# Mutating a minibinder against a SleB cell wall hydrolase domain

The binder covers a largely hydrophobic, helical surface on the target, a cell wall hydrolase SleB domain-containing protein from Rhodospirillales. Target residues Y87, L91, L92 and L95 form the middle of this patch, with L6, S7, L78 and H97 around it. All structures here are computed rather than measured, so every effect on binding is a prediction.

Target sequence: MHDHPLSEQIDYLARTIYGEARGETDLGKQAVGWVVKNRANRGGWWGDDIVCVCVKPWQFSCWNENDPNRDKLLQVTLDDEVFAKCYSAALLVILDHCPDASVGSTHYHTRSVSPDWAKNKTPVGQIGSHLFYNDIQ

Starting binder: MKILEELKKLDWTKDDEEDIEKILKKLKKLKKKEVKKGKQGTKRFILIARIYVVLHDILEEIQ

Predicted starting complex, target first:
């Protein structure tokens, strides 16, 4: 066993959801959380557990040292109602208390962008601002 | 988490492990009950789930 403690995985996932989806609905937060979990389950390049996936360079810009929101990301606590909702989503995803709203997705993007990897692909679903894809190589 | 690190330093016995497992089973039921009631966004659910997670991590460390 070389996974980080469950408490660390939940905390990192909650902060990742906060950086990526704090303005989304509860379902949208859960879907982003599930993408991270799905990446961790695949392992390999993604990372071997949720902490590794969250902090891997180029996966989530909110963890970059130069990101202007990094200090807020690191300092936010459960007294913040928005963060508490992100934390609850992380708990539900990691503890398997919600279905995978992303339908096995490992990729998503906002509707306002058109990434090259999404060309000629049909998203498996849209939740709020995000399009989710479960068929990206 | 400062409390988790302090708890990990204790000299846990096999009887303690069994007691922790029993507590974990009860907390698992309690957190599932809160989700069924639609209470997953509440401070109560978050606290119950965090206690469950702390005990899970202790058990994994000492086993």
């Amino acid at each position: 066993m070389h996974d980080h403690p469950l408490s660390e995985q939940i905390d990192y996932l909650a902060r990742t959801i906060y950086g990526e989806a704090r303005g989304e609905t509860d379902l949208g937060k859960q879907a982003v959380g599930w993408v991270v979990k799905n990446r961790a389950n695949r392992g390999g390049w993604w990372g071997d557990d949720i902490v590794c996936v969250c902090v891997k360079p180029w996966q989530f810009s909110c963890w970059n040292e130069n990101d202007p929101n990094r200090d807020k990301l690191l300092q936010v606590t459960l007294d913040d109602e928005v963060f508490a909702k992100c934390y609850s989503a992380a708990l539900l995803v990691i503890l398997d208390h919600c279905p995978d709203a992303s339908v096995g997705s490992t990729h998503y993007h906002t509707r306002s962008v058109s990434p090259d990897w999404a060309k000629n692909k049909t998203p498996v679903g849209q939740i709020g601002s995000h399009l989710f894809y479960n068929d990206i190589q | 988490m400062k409390i988790l690190e302090e708890l990990k330093k204790l000299d846990w016995t096999k009887d303690d492990e069994e007691d922790i497992e029993k507590i974990l089973k009860k907390l698992k039921k309690l957190k599932k009950k809160e989700v069924k009631k639609g209470k997953q966004g509440t401070k109560r659910f978050i606290l119950i789930a965090r206690i469950y997670v702390v005990l899970h991590d202790i058990l994994e460390e000492i086993q």

The 63-residue binder meets the target through helix 2, helix 3 and the loop between them. Mutations always refer to the binder.

## 1. What do I46V, R50M and D57I do?

They bring a large predicted loss against the start. Originally, binder I46 and R50 lie against target L78 and Y87, while binder D57 hydrogen-bonds to target L6 and S7. Isoleucine's side chain cannot make those bonds, but the mutant has no reliable placement, leaving the cause uncertain.

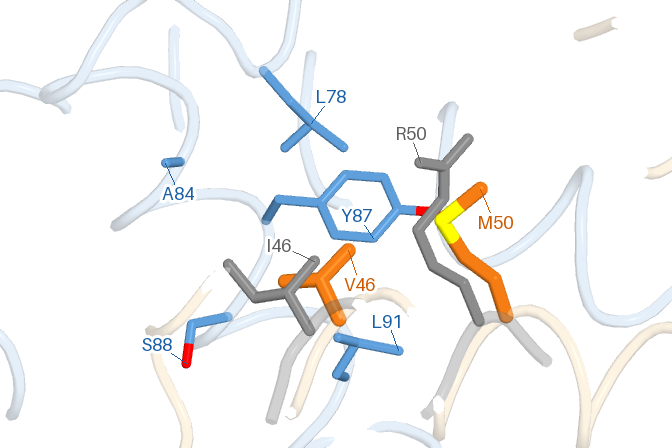
I46V and R50M overlaid on the earlier pose, with old side chains gray, new ones orange, and target residues including L78, Y87 and L91 blue. The close-ups each come from a single predicted structure, whose polar contacts are dashed; the discussion ignores those that don't recur across predictions.

## 2. How do G41K, I46L and D57E fare?

The mutant ranks far lower than the start and cannot be placed with confidence. I46L and D57E preserve side-chain chemistry, so shape and length may matter there, although the new loop lysine near target S88 could also be responsible.

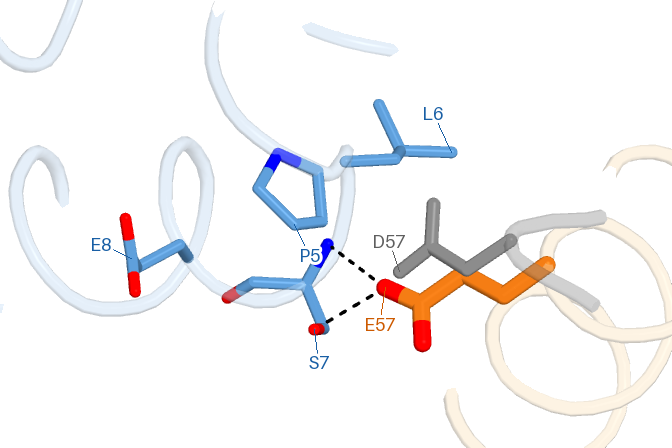
D57E beside target P5, L6, S7 and E8.

## 3. What follows from F45Y?

Predicted binding is essentially unchanged, and the starting design stays. The ring still rests on target L91 and L92, and its new hydroxyl bonds to target H97. Possibly offsetting this, binder K31 and Q40 lose their hydrogen bonds to target H97 and S88, respectively.

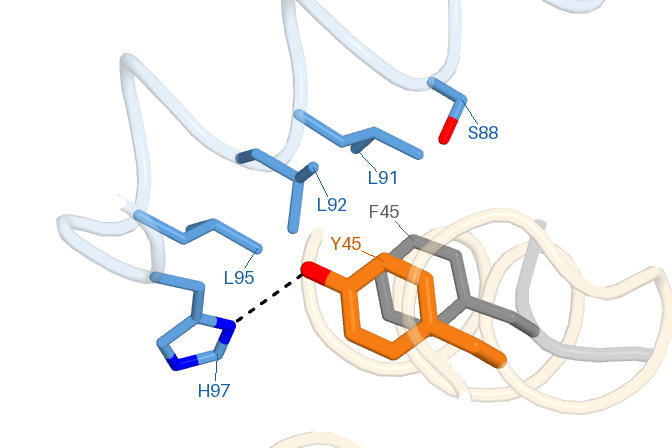
F45Y among target L91, L92 and H97.

## 4. What happens with K28E and H56Y?

The pair gives a large predicted gain and becomes the best design so far. Binder E28, in helix 2, grazes target H97, whereas lysine had no steady contact. Binder Y56, in helix 3, meets target L6 as histidine did. A larger ring may cover that leucine better, but neither mutation is tested alone.

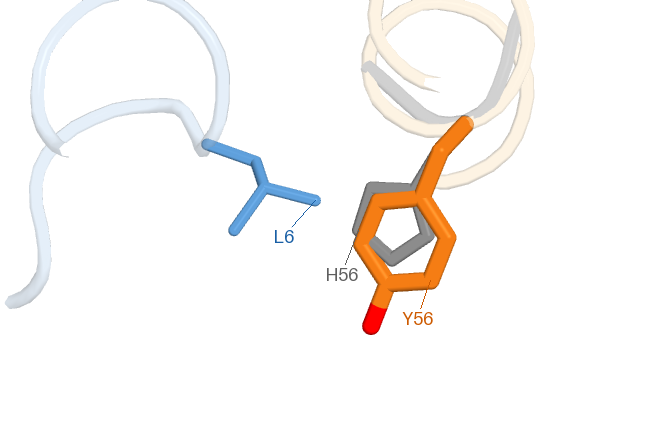
H56Y next to target L6.

## 5. Where do I46V and R50Y rank?

They rank far lower than the best design so far. Binder position 46 trades target A84 for L78, while position 50 loses target L78 and keeps Y87. A shorter branch and a rigid ring may fit this patch less well than isoleucine and flexible arginine.

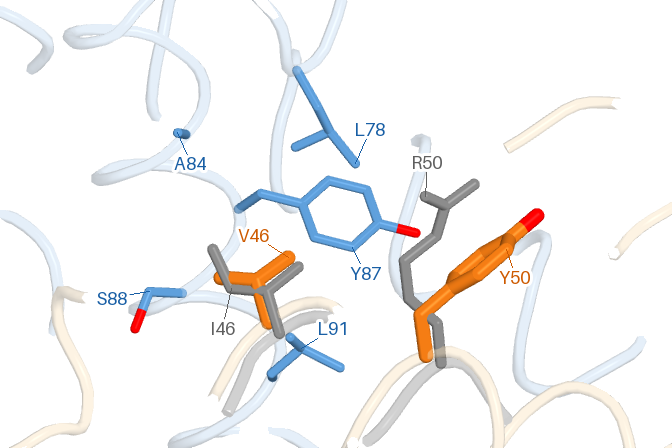
I46V and R50Y near target L78, A84, Y87 and L91.

## 6. What is the effect of R50L and D57H?

Predicted binding is greatly reduced. Binder H57 touches target L6 but lacks aspartate's hydrogen bonds, and binder L50 exchanges target L78 for L91. The binder shifts and helix 2 loses contacts with target L95 and H97, suggesting that the original pair helps hold the pose.

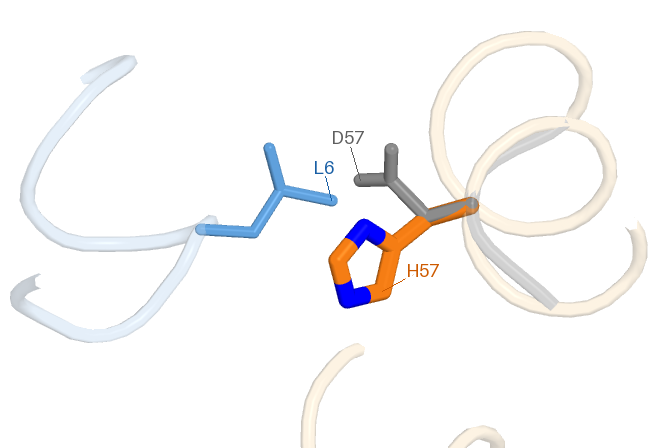
D57H by target L6, with the old binder overlaid on the new pose.

## 7. How does Q40E compare?

It is predicted to be harmless, but is not kept. This loop residue retains its contact with target L92 and its hydrogen bond to target S88. That bond uses the binder's backbone, which may explain why the added charge is tolerated.

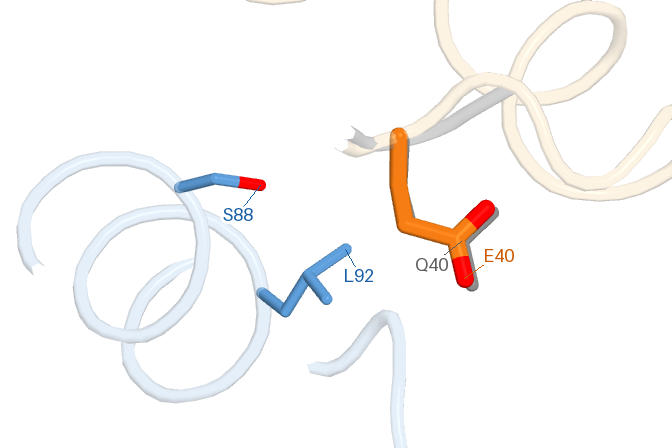
Q40E beside target S88 and L92.

## 8. What does F45Y do to the best design so far?

Here it underperforms in silico. Tyrosine again bonds to target H97, while binder K31 loses its bond to that histidine and binder K32 loses its contact. These changes resemble those in mutant 3 and do not explain the different outcome.

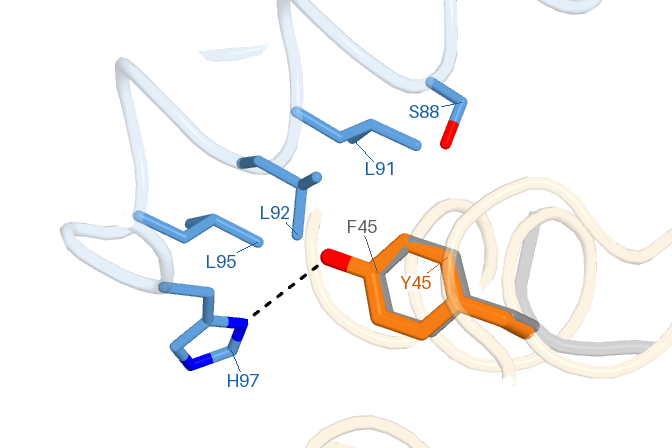
F45Y with target S88, L91, L92 and H97.

## 9. What comes of K8A, Q40I and D57N?

The result is a large predicted loss, with no dependable pose. Beforehand, binder K8 only brushes target S7 and binder Q40 lies against target L92. Asparagine keeps the size of binder D57 but removes its charge, which may matter near the backbone NH groups of target L6 and S7.

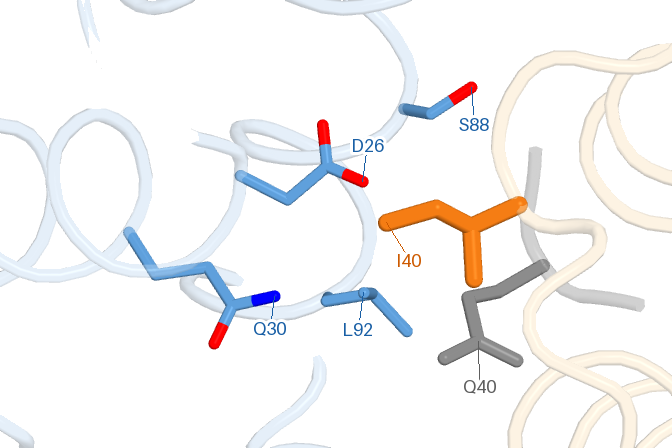
Q40I near target D26, Q30, S88 and L92.

## 10. How do Q40M, R50G and D57S perform?

They underperform badly in silico, and the binder's position is unresolved. Glycine removes the side chain that met target L78 and Y87 and may loosen binder helix 3. Serine may be too short to replace aspartate beside target S7.

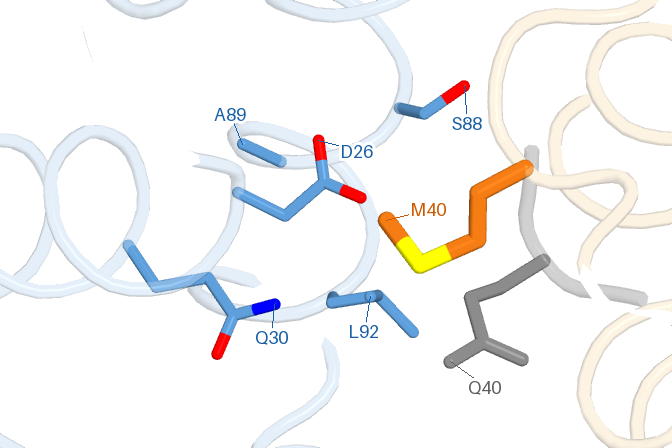
Q40M near target Q30, S88, A89 and L92.

## 11. What about V35I and Y52W?

Predicted binding is reduced. Binder I35 reaches target L92 as well as H97, and binder W52 settles against target L95, which tyrosine only skimmed. However, binder K32 and V53 lose target H97 and L95, respectively, so the added bulk may displace its neighbors.

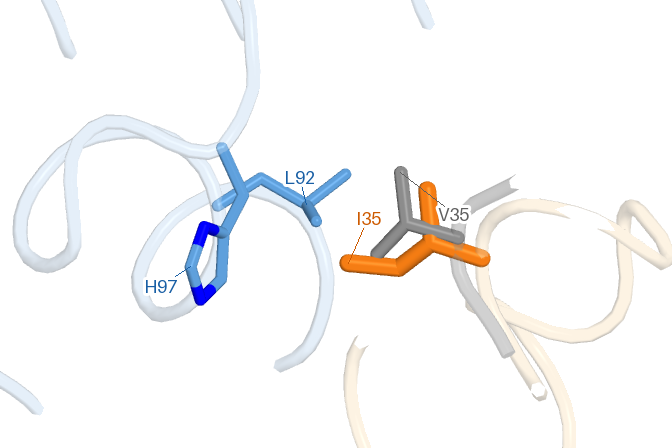
V35I beside target L92 and H97.

## 12. Do E6F, E17A and K32T make a difference?

Predicted binding is about the same, and none is carried forward. Binder positions 6 and 17 have no lasting target contact before or after. Threonine makes less contact with target H97 than lysine did, perhaps balanced by binder Y52 settling onto target L95.

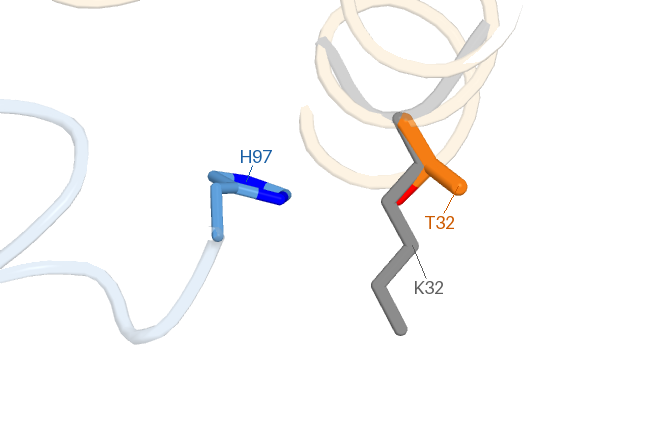
K32T next to target H97.

## 13. How does the design respond to A49I and V53K?

The pair is predicted to be very harmful, and no trustworthy pose emerges. Before mutation, binder A49 faces target L91, and binder V53 sits among target L6, S7, I10 and L95. Isoleucine may crowd the first site, while lysine would bring charge into the mostly nonpolar second.

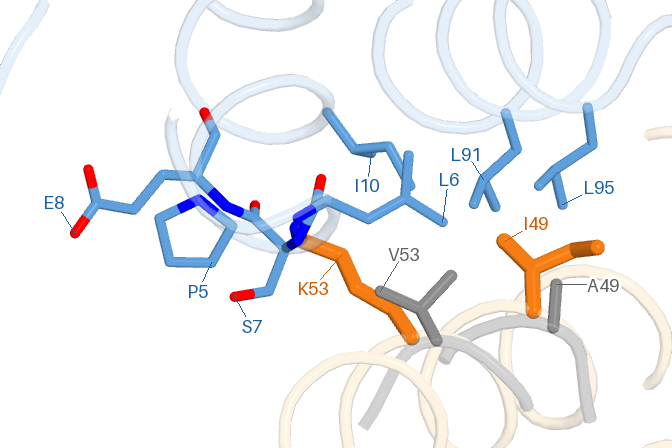
A49I and V53K overlaid on the earlier pose, near target L6, I10, L91 and L95.

## 14. What does G41Y bring?

It outperforms the best design so far in silico and replaces it. Glycine scarcely reached target S88, whereas tyrosine extends from the loop to target D26, K85, S88 and L92 and hydrogen-bonds to target Q30. The gain plausibly comes from a ring that covers more surface and offers a polar tip.

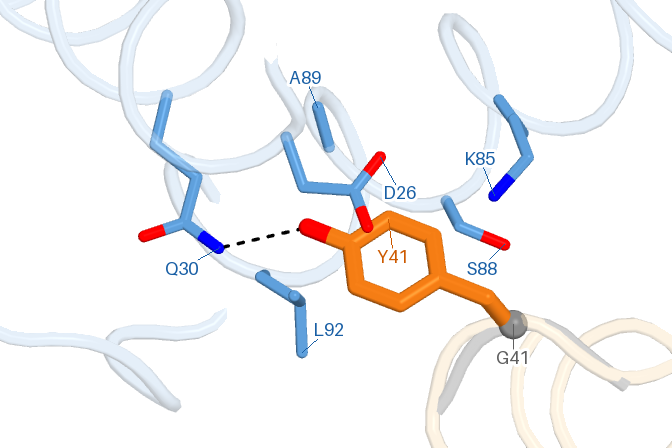
G41Y among target D26, Q30, K85, S88 and L92.

## 15. Where do L10K, I23A and K31S lead?

This mutant ranks higher, and all three mutations are kept. Binder positions 10 and 23 make no steady target contact. Serine gives up lysine's packing against target L95 and H97 but keeps a hydrogen bond to the histidine. Binder F45 now reaches target H97 and binder I46 regains target A84, suggesting a closer fit, though no single mutation can be credited.

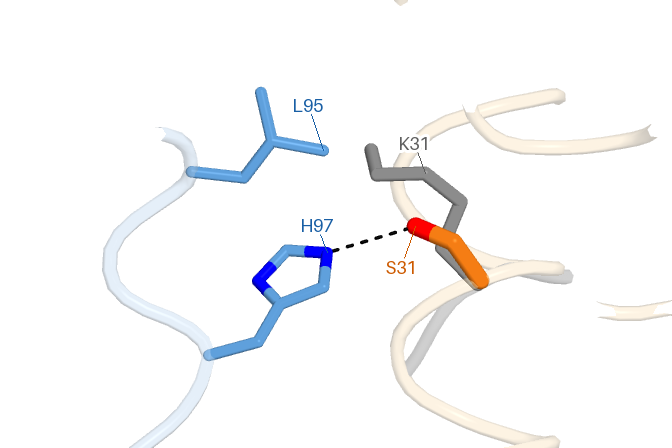
K31S beside target L95 and H97.

## 16. What happens with D57A?

It causes a large predicted loss. Alanine loses the contacts with target P5 and L6 and the hydrogen bonds to target L6 and S7, while binder V53 leaves target I10. Aspartate probably caps the exposed backbone NH groups at the start of this target helix, consistent with the losses in every other mutant that replaces it.

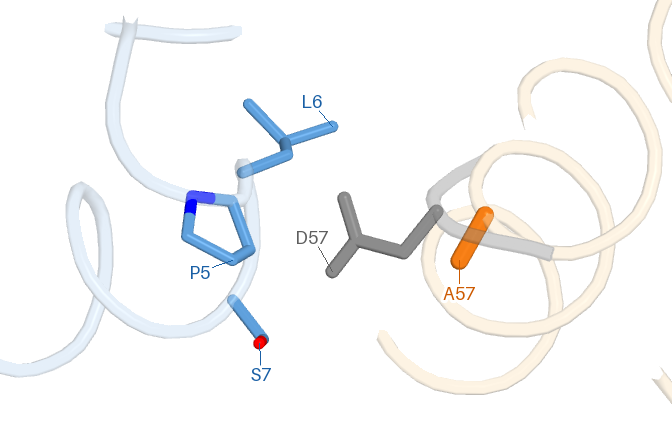
D57A by target P5, L6 and S7.

## 17. How do K32I, Q40E and Y41G fare together?

Predicted binding is sharply reduced. Binder I32 still touches target H97, but binder positions 40 and 41 both disengage. Removing tyrosine probably contributes, given mutant 14, though the other mutations may add to the loss.

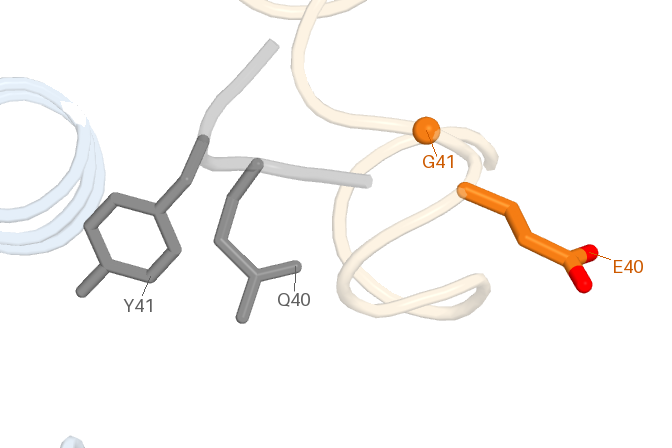
Y41G and Q40E, with the old binder overlaid on the new pose and no target residue close enough to draw.

## 18. What is the effect of K32G?

It is predicted to be harmful. Lysine's contact with target H97 dwindles to a graze, and binder I46 loses target A84. Mutant 12 tolerates similar changes with threonine, so glycine's tendency to destabilize helices may be the better explanation.

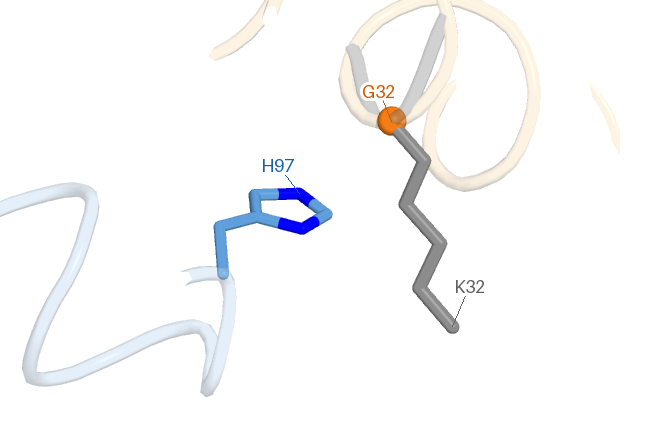
K32G next to target H97.

## Which design ranks highest?

Mutant 15 is the overall best, carrying L10K, I23A, K28E, K31S, G41Y and H56Y. It ranks far higher than the start, and its interface is predicted with confidence.

Final binder: MKILEELKKKDWTKDDEEDIEKALKKLEKLSKKEVKKGKQYTKRFILIARIYVVLYDILEEIQ

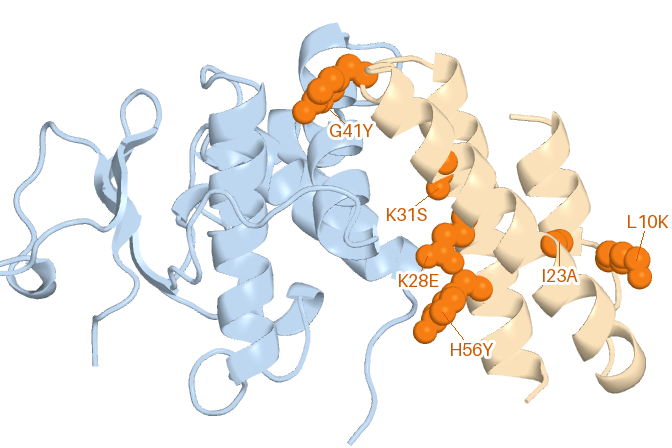
The final complex, with the target pale blue, the binder pale orange and side chains that differ from the start as orange spheres.

## What does this target want from a binder?

The predictions favor an aspartate at binder position 57, hydrogen-bonded to target L6 and S7. They also favor a nonpolar face on helix 3, where binder F45, I46, A49 and V53 cover target L6, I10, Y87, L91 and L92, with the long side chain of binder R50 reaching target L78.

At the edges, they favor tyrosine at binder position 41, directed toward target Q30. The best design also sets binder Y56 against target L6 and a small, polar S31 against target H97, though both arrive with other mutations.

The predictions argue against replacing binder D57, putting glycine at 32 or adding a hydroxyl at 45. Less certainly, because the mutations come in groups, they disfavor charge at 53, extra bulk at 35, 49 and 52, and substitutions at 46 and 50.